The starting design is a 125-residue nanobody that sits against a mostly helical surface of an OmpH family outer membrane protein from Flavivirga. Every structure here is a computer model, and every binding outcome is a prediction drawn from those models.

Target sequence: MNLQKTILSLLFFIIASSVTFAQQDVDSQINDLIKKDNVMLTENDKSLKLTEEQTLKLKEAYKKLVLFENDLPRSKKKKKEAYREAMTPILSETMAYKRSLLTSKQLAAYNAYDAR

Starting nanobody: QVQLVESGGGSVQAGGSLRLSCAASGRTFSSLSFAWFRQAPGKERENVAVIFASIQITYYAESVKGRFTISRDNAKNTVYLQMNSLKPEDTAVYYCAAFPSGVTDVYDPSAYAYWGQGTQVTVSS

Backbone model:
């Protein structure tokens, strides 16, 4: 239902973090994304933190996302619309994969946080 | 527009193997993600495997993990499902499905834009 809003929220998050990514190594960028996921999941229930298995699998997807963004030509990074078009497929796939890894309770926590 | 045609179904004894193929027509094959679904008699259609185009990750339902492998050949515009160690409970009509982007629930058949006609797989004990 809110796929367009969810993708735009992820794009905004990535755009806001782009300067930070340029100043960090890949592992630090991945860990920041995982940390933000856990903030969202555990806002109301600390037991909903990502498991070790979930974390390892999600890090694999985030590594591909981070490397893809790092490899984009500067011309695409400078223009908001070009950046959004380039990033939307991999962001939406990353979101779909993340959702496939979550339990029903974890997914409900994400959806509640995103609706704020 | 994308058209999907499955092939490779048939009958096999338990413990055997089959490889399903999904031939896709259209100019956007390499930008599409693909899934295999299956529907057993009296059951709802369920996701079996997904291959994501951009993150290049595969996903498998727990019931098939370690036995089934999804892959793609962009030169042939074809997606495969290699099914090993087949069990009678794998008996179903298998469907190839595709999505360009924007699917957030890989389990939901209504989220997929393109579907094949299905191919029957029968596993006898």
């Amino acid at each position: 239902m809110n796929l367009q809003k969810t993708i735009l929220s992820l794009l905004f998050f990535i755009i806001a973090s782009s300067v930070t990514f340029a100043q960090q190594d890949v592992d630090s960028q991945i860990n920041d994304l995982i940390k933000k996921d856990n903030v969202m999941l555990t806002e109301n229930d600390k037991s909903l933190k990502l498991t070790e298995e979930q974390t390892l699998k999600l890090k694999e997807a985030y590594k591909k996302l981070v490397l893809f963004e790092n490899d984009l030509p500067r011309s695409k990074k400078k223009k908001k619309e070009a950046y959004r078009e380039a990033m939307t497929p991999i962001l939406s796939e990353t979101m779909a994969y993340k959702r496939s890894l979550l339990t029903s309770k974890q997914l409900a926590a994400y959806n509640a946080y995103d609706a704020r | 527009q994308v058209q999907l045609v499955e092939s490779g179904g048939g009958s096999v004894q338990a413990g055997g193997s089959l490889r399903l193929s999904c031939a896709a027509s259209g100019r956007t094959f390499s930008s599409l993600s693909f899934a295999w679904f299956r529907q057993a008699p009296g059951k709802e259609r369920e996701n079996v495997a997904v291959i994501f185009a951009s993150i290049q990750i595969t996903y498998y339902a727990e019931s098939v993990k370690g036995r089934f492998t999804i892959s793609r050949d962009n030169a042939k515009n074809t997606v495969y499902l290699q099914m090993n160690s087949l069990k009678p409970e794998d008996t179903a009509v298998y469907y190839c499905a595709a999505f360009p982007s924007g699917v957030t629930d890989v389990y939901d058949p209504s989220a997929y834009a393109y579907w094949g006609q299905g191919t029957q797989v029968t596993v006898s004990s």

Residues are numbered sequentially along each chain, without an antibody numbering scheme. The binder's CDR2 loop makes most of the contact, with F52, I55 and I57 lying around the target's Y97. The target's E93 takes hydrogen bonds from the binder's S33, S54 and CDR2 backbone, while CDR3 reaches the target's R99 and S100. Each step mutates the best design so far, called the incumbent.

What happens when F52->N and I55->E are made together?

Predicted affinity falls sharply. In the incumbent, F52 rests on the target's E93, A96 and Y97, and I55 on I90, E93 and Y97. With both side chains polar, the model finds no reliable placement for the binder. Lost hydrophobic contact is a likely cause, though this step cannot divide the blame.

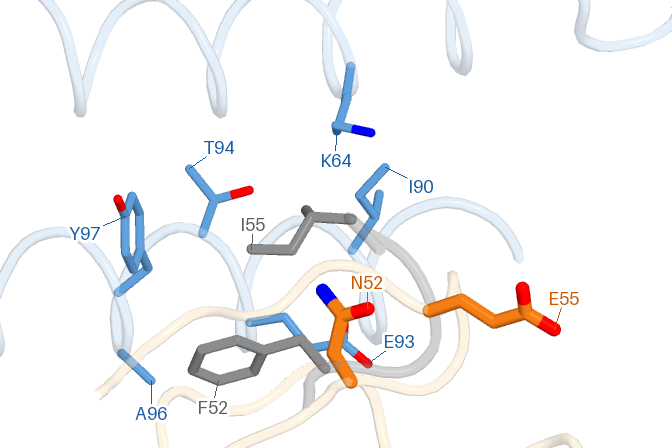
F52->N and I55->E laid onto the earlier design's pose near the target's I90, E93 and Y97, with old side chains gray, new ones orange and target residues blue. The close-ups each come from a single predicted structure, whose polar contacts are dashed; some don't hold up in repeat predictions, and the text doesn't count them.

What does I57->L do in CDR2?

It ranks higher and becomes the incumbent. Leucine covers the same target residues as isoleucine, E60, A61, K64 and Y97, and the binder's S101 gains contact with the target's P89. Moving the branch farther from the backbone may let an equally hydrophobic side chain settle more comfortably.

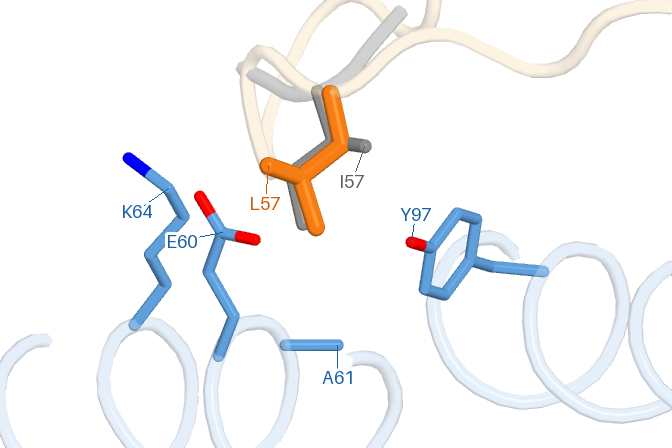
I57->L beside the target's E60, A61, K64 and Y97.

How does the binder respond to S54->P?

It is far less likely to bind, by the model, and has no dependable pose. S54 touches the target's I90 and hydrogen-bonds to E93 through both side chain and backbone. Proline has neither a hydroxyl nor a backbone NH to donate, and its ring may also distort the loop.

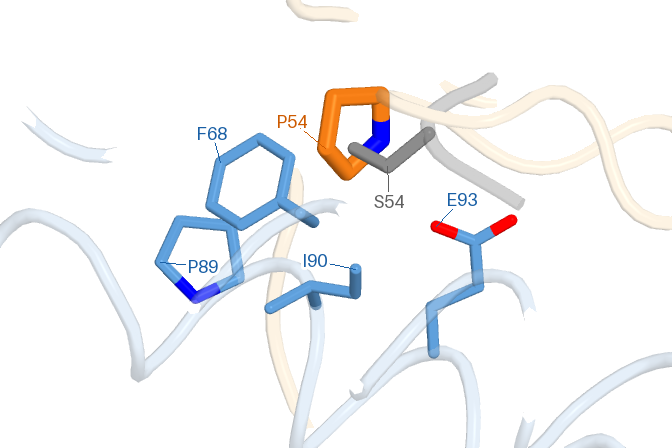
S54->P near the target's P89, I90 and E93.

What comes of I55->Y?

The result is a much poorer predicted binder. Isoleucine fits among the target's I90, E93 and Y97, with backbone hydrogen bonds to K64 and E93, whereas the tyrosine variant cannot be placed with confidence. The ring is probably too bulky for this space between helices.

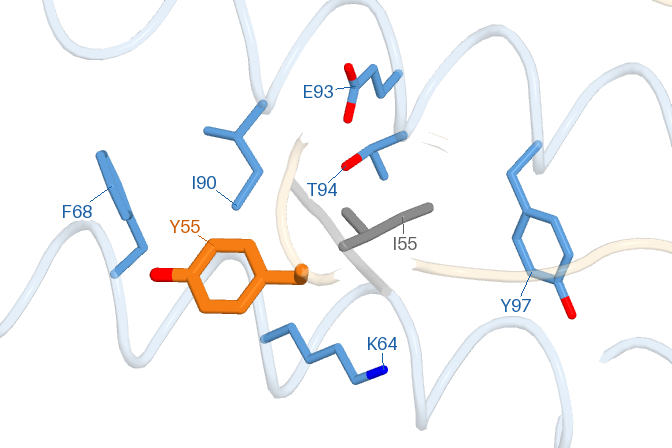
I55->Y with the target's K64, I90, E93 and Y97.

And I55->E on its own?

It ranks far lower, again without a trustworthy pose. Glutamate would bring a negative charge into isoleucine's hydrophobic seat, right beside the target's acidic E93. This mutation could therefore account for the first step's result by itself, leaving the effect of F52->N unknown.

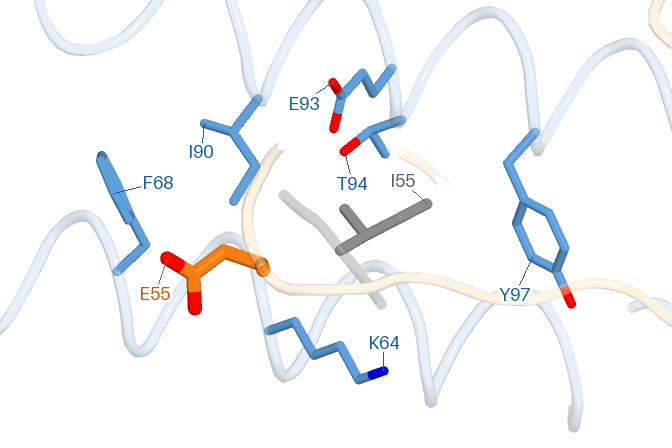
I55->E among the target's K64, I90, E93 and Y97.

What about the uncharged I55->Q?

Predicted affinity drops steeply. Glutamine keeps the backbone bonds, touches the target's K64 and I90 and hydrogen-bonds to T94, but no longer packs against E93 or Y97. The binder's S33, G102 and Y107 also lose their bonds to the target's E93, S92 and S100, respectively. A new polar contact seems a poor trade for the hydrophobic fit.

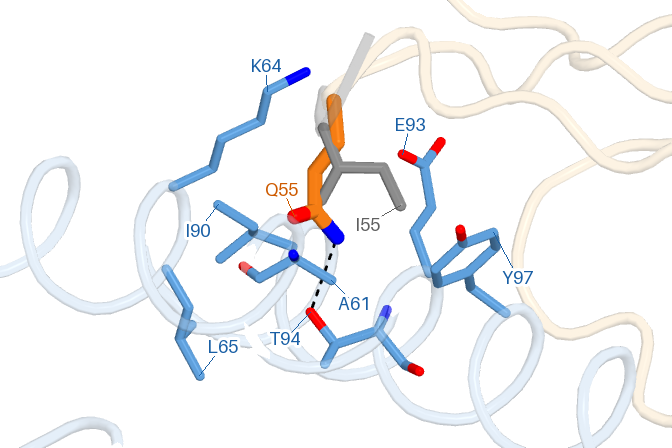
I55->Q with the target's K64, I90, T94 and Y97.

Over in CDR3, what is the effect of Y107->E?

The design ranks lower. Tyrosine leans on the target's S100 and hydrogen-bonds to its backbone, while glutamate makes no lasting contact. The salt bridge from the binder's D105 to the target's R99 disappears too, suggesting that the tyrosine helps hold this stretch of loop in place.

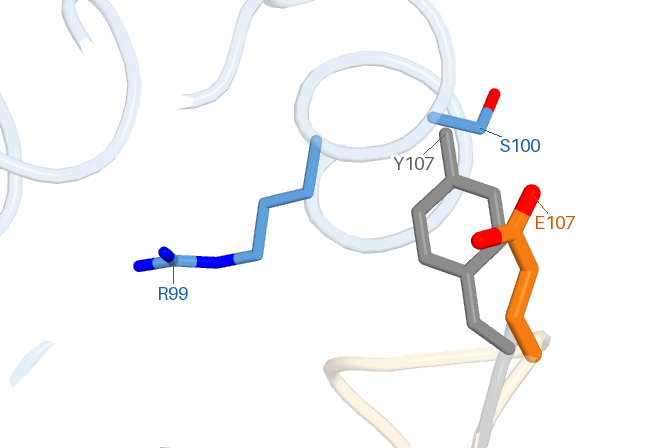
Y107->E near the target's R99 and S100.

Where does S54->L leave the design?

It is a better predicted binder and takes over as incumbent. Leucine gives up serine's side-chain bond to the target's E93 but keeps the backbone one, and spreads across P89, I90 and E93. Contact with the target's K64 also passes from the binder's L57 to I55. Covering the nonpolar P89 and I90 appears to be worth more than the hydroxyl.

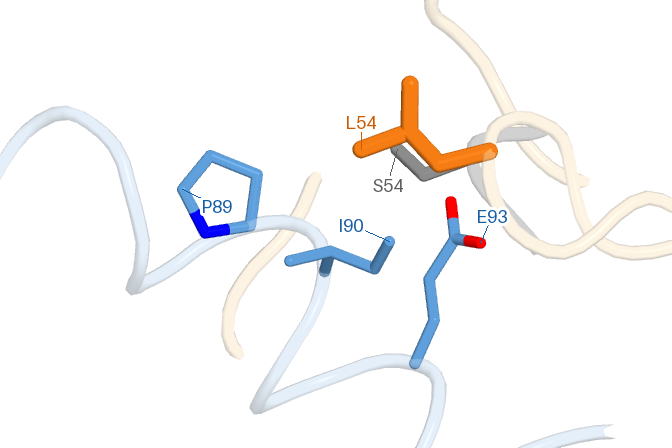
S54->L beside the target's P89, I90 and E93.

How do F52->H and V106->L fare as a pair?

Together they rank much lower. Histidine only grazes the target's E93, A96 and Y97, where phenylalanine sat firmly. L106 makes closer contact with A96 than valine did, and the binder's L57 regains the target's K64. The smaller, more polar ring is a plausible culprit, but neither mutation is tested alone.

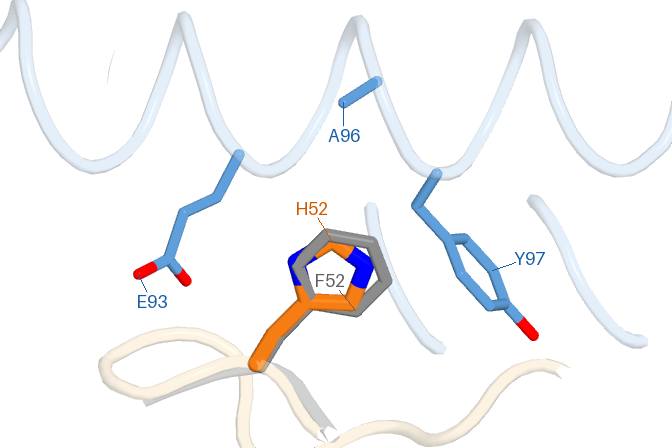
F52->H with the target's E93, A96 and Y97.

What follows from T104->V?

Predicted affinity is essentially unchanged, so the incumbent stays. Valine keeps threonine's contact with the target's L3 and adds one with R99. The two side chains are nearly the same shape, and the hydroxyl seems to matter little here.

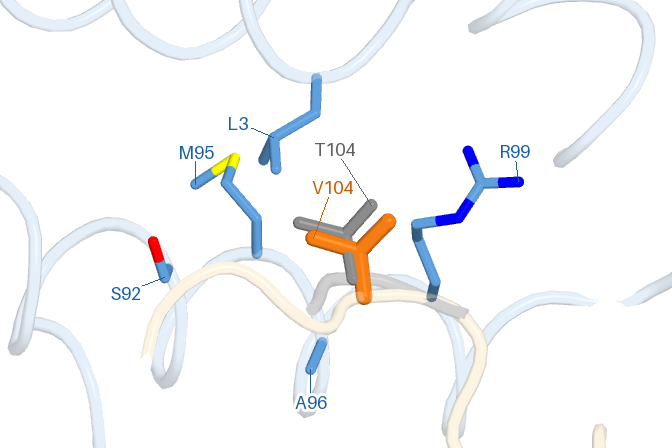
T104->V near the target's L3 and R99.

What if L57->F is combined with T58->L?

By the model, binding becomes much less likely. Phenylalanine retains leucine's contacts with the target's E60, A61 and Y97 and adds K64, while position 58 only brushes Y97 before and after. The binder's K65 even moves away from the like-charged target K57. These contacts do not explain the loss.

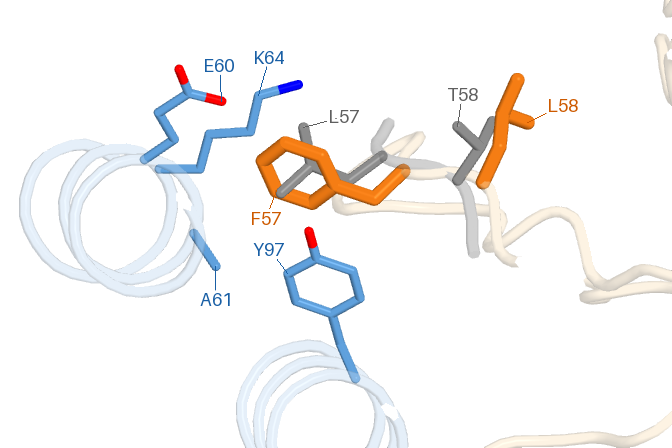
L57->F and T58->L with the target's E60, A61, K64 and Y97.

How does T58->K compare with the incumbent?

It ranks about level and is not kept. Like threonine, lysine hardly reaches the target's Y97. The side chain probably points toward solvent, where a charge is easily accommodated.

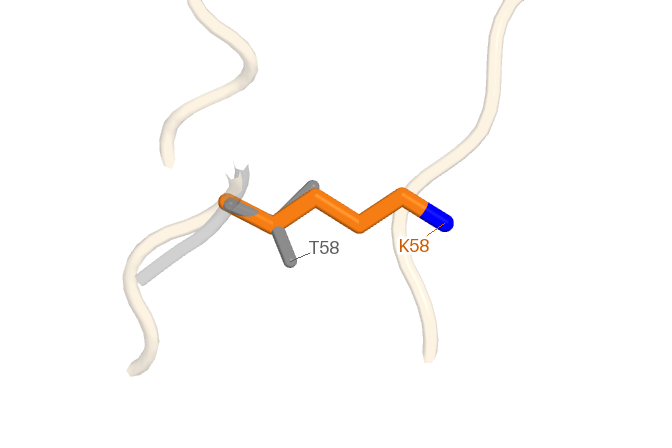
T58->K, with no target residue close enough to be drawn.

What does I55->V bring?

Predicted affinity falls. Valine still meets the target's I90 and E93 and keeps the backbone bond to E93, but loses Y97 and both the packing and the backbone bond with K64. One carbon smaller than isoleucine, it apparently underfills the site.

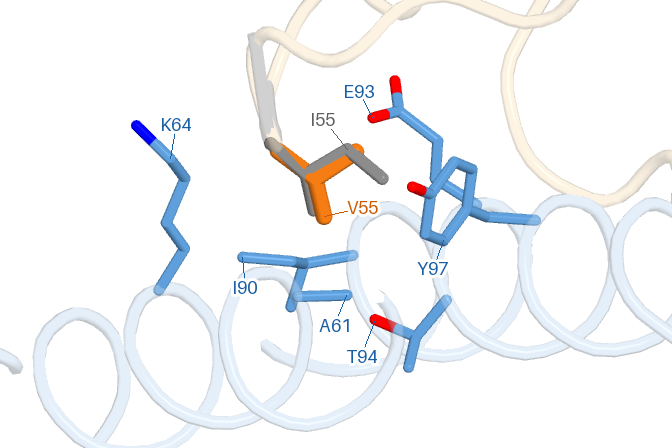
I55->V among the target's K64, I90, E93 and Y97.

What is the result of L57->F with T104->F?

This is a far poorer predicted binder. F57 again adds the target's K64, which the binder's I55 stops packing against, and F104 extends from the target's L3 to T6, M95 and R99. Broader contact need not mean a better fit. Both variants carrying F57 rank far lower, which hints at crowding there, though it is never isolated.

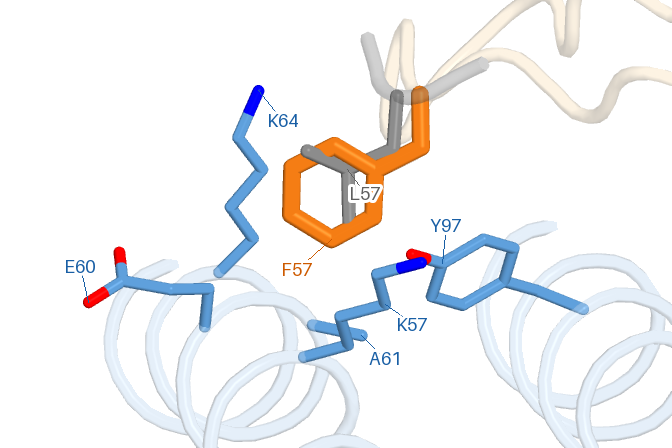
L57->F beside the target's E60, A61, K64 and Y97.

What changes with L54->R and V106->I?

Predicted affinity rises, and the pair is carried forward. Arginine keeps leucine's packing on the target's P89, I90 and E93 and the backbone bond, and adds a salt bridge to E93. I106, like valine, only skims A96 and S100. The binder's Q56 gains a hydrogen bond to the target's K64, while its A53 loses the backbone bond to E93. The salt bridge is a tempting explanation, but this step cannot separate the mutations.

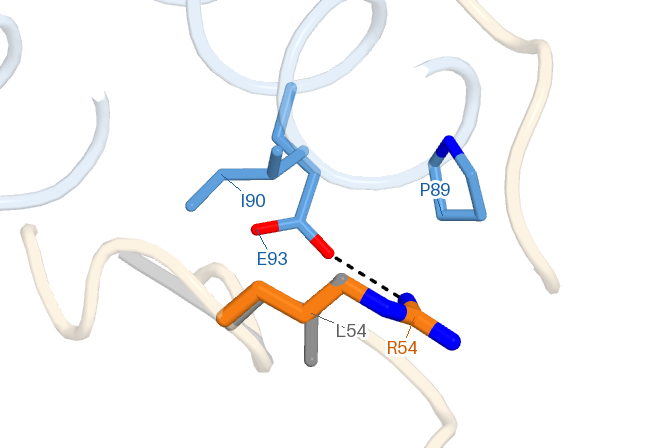
L54->R with the target's P89, I90 and E93.

How does the new incumbent take R54->P?

It ranks far lower, and no convincing pose emerges. Arginine's packing, salt bridge and backbone bond to the target's E93 are all given up. Since serine, leucine and arginine each keep that backbone bond, proline's missing NH or its rigidity is the likely problem.

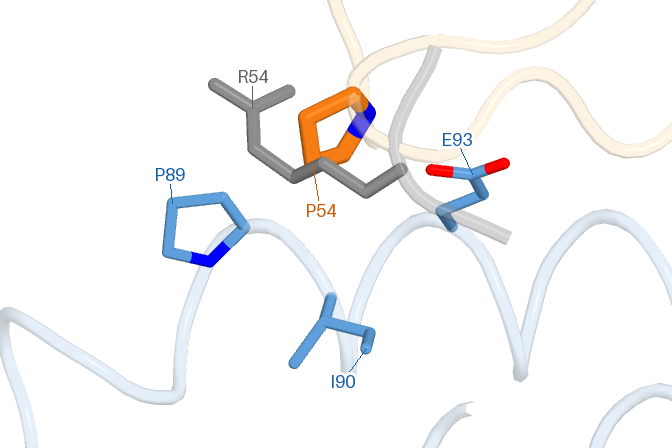
R54->P near the target's P89, I90 and E93.

What does R54->L do with I106 in place?

Predicted affinity holds roughly steady, and the incumbent remains. Leucine covers the target's P89, I90 and E93 without the salt bridge, and the binder's A53 recovers its backbone bond to E93. The charge thus seems dispensable. V106->I may have contributed to the earlier gain, although its faint contacts do not show how.

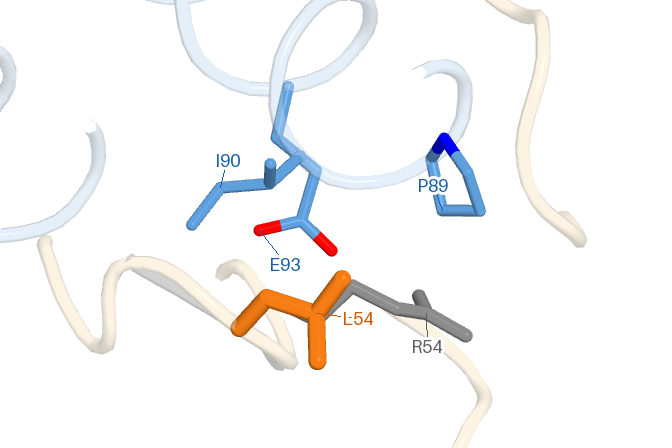
R54->L beside the target's P89, I90 and E93.

The best design overall carries S54->R, I57->L and V106->I. It ranks far higher than the start, and its interface is modeled with confidence.

Final nanobody: QVQLVESGGGSVQAGGSLRLSCAASGRTFSSLSFAWFRQAPGKERENVAVIFARIQLTYYAESVKGRFTISRDNAKNTVYLQMNSLKPEDTAVYYCAAFPSGVTDIYDPSAYAYWGQGTQVTVSS

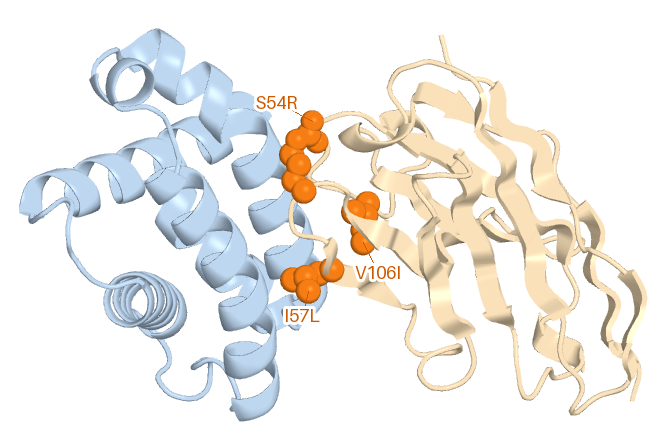
The whole final complex, with the target pale blue, the binder pale orange and the side chains that differ from the start as orange spheres.

Against this target, the predictions favor a CDR2 that hydrogen-bonds to the target's E93 through its backbone and covers the surrounding helices with closely fitted side chains. Binder position 55 is especially demanding: isoleucine, lying against the target's K64, I90 and Y97, outranks the smaller, larger, polar and acidic alternatives tried. Position 54 favors a side chain long enough to cover the target's P89 and I90, either leucine or arginine, and position 57 favors leucine against E60, A61 and Y97.

The predictions also support keeping the binder's Y107 by the target's S100 and, less certainly, F52 over A96 and Y97 and isoleucine at 106. Binder positions 58 and 104 tolerate lysine and valine, respectively, without benefit. The changes to avoid are proline at 54, glutamate at 107, the tested replacements for I55 and, on evidence from paired mutations only, phenylalanine at 57.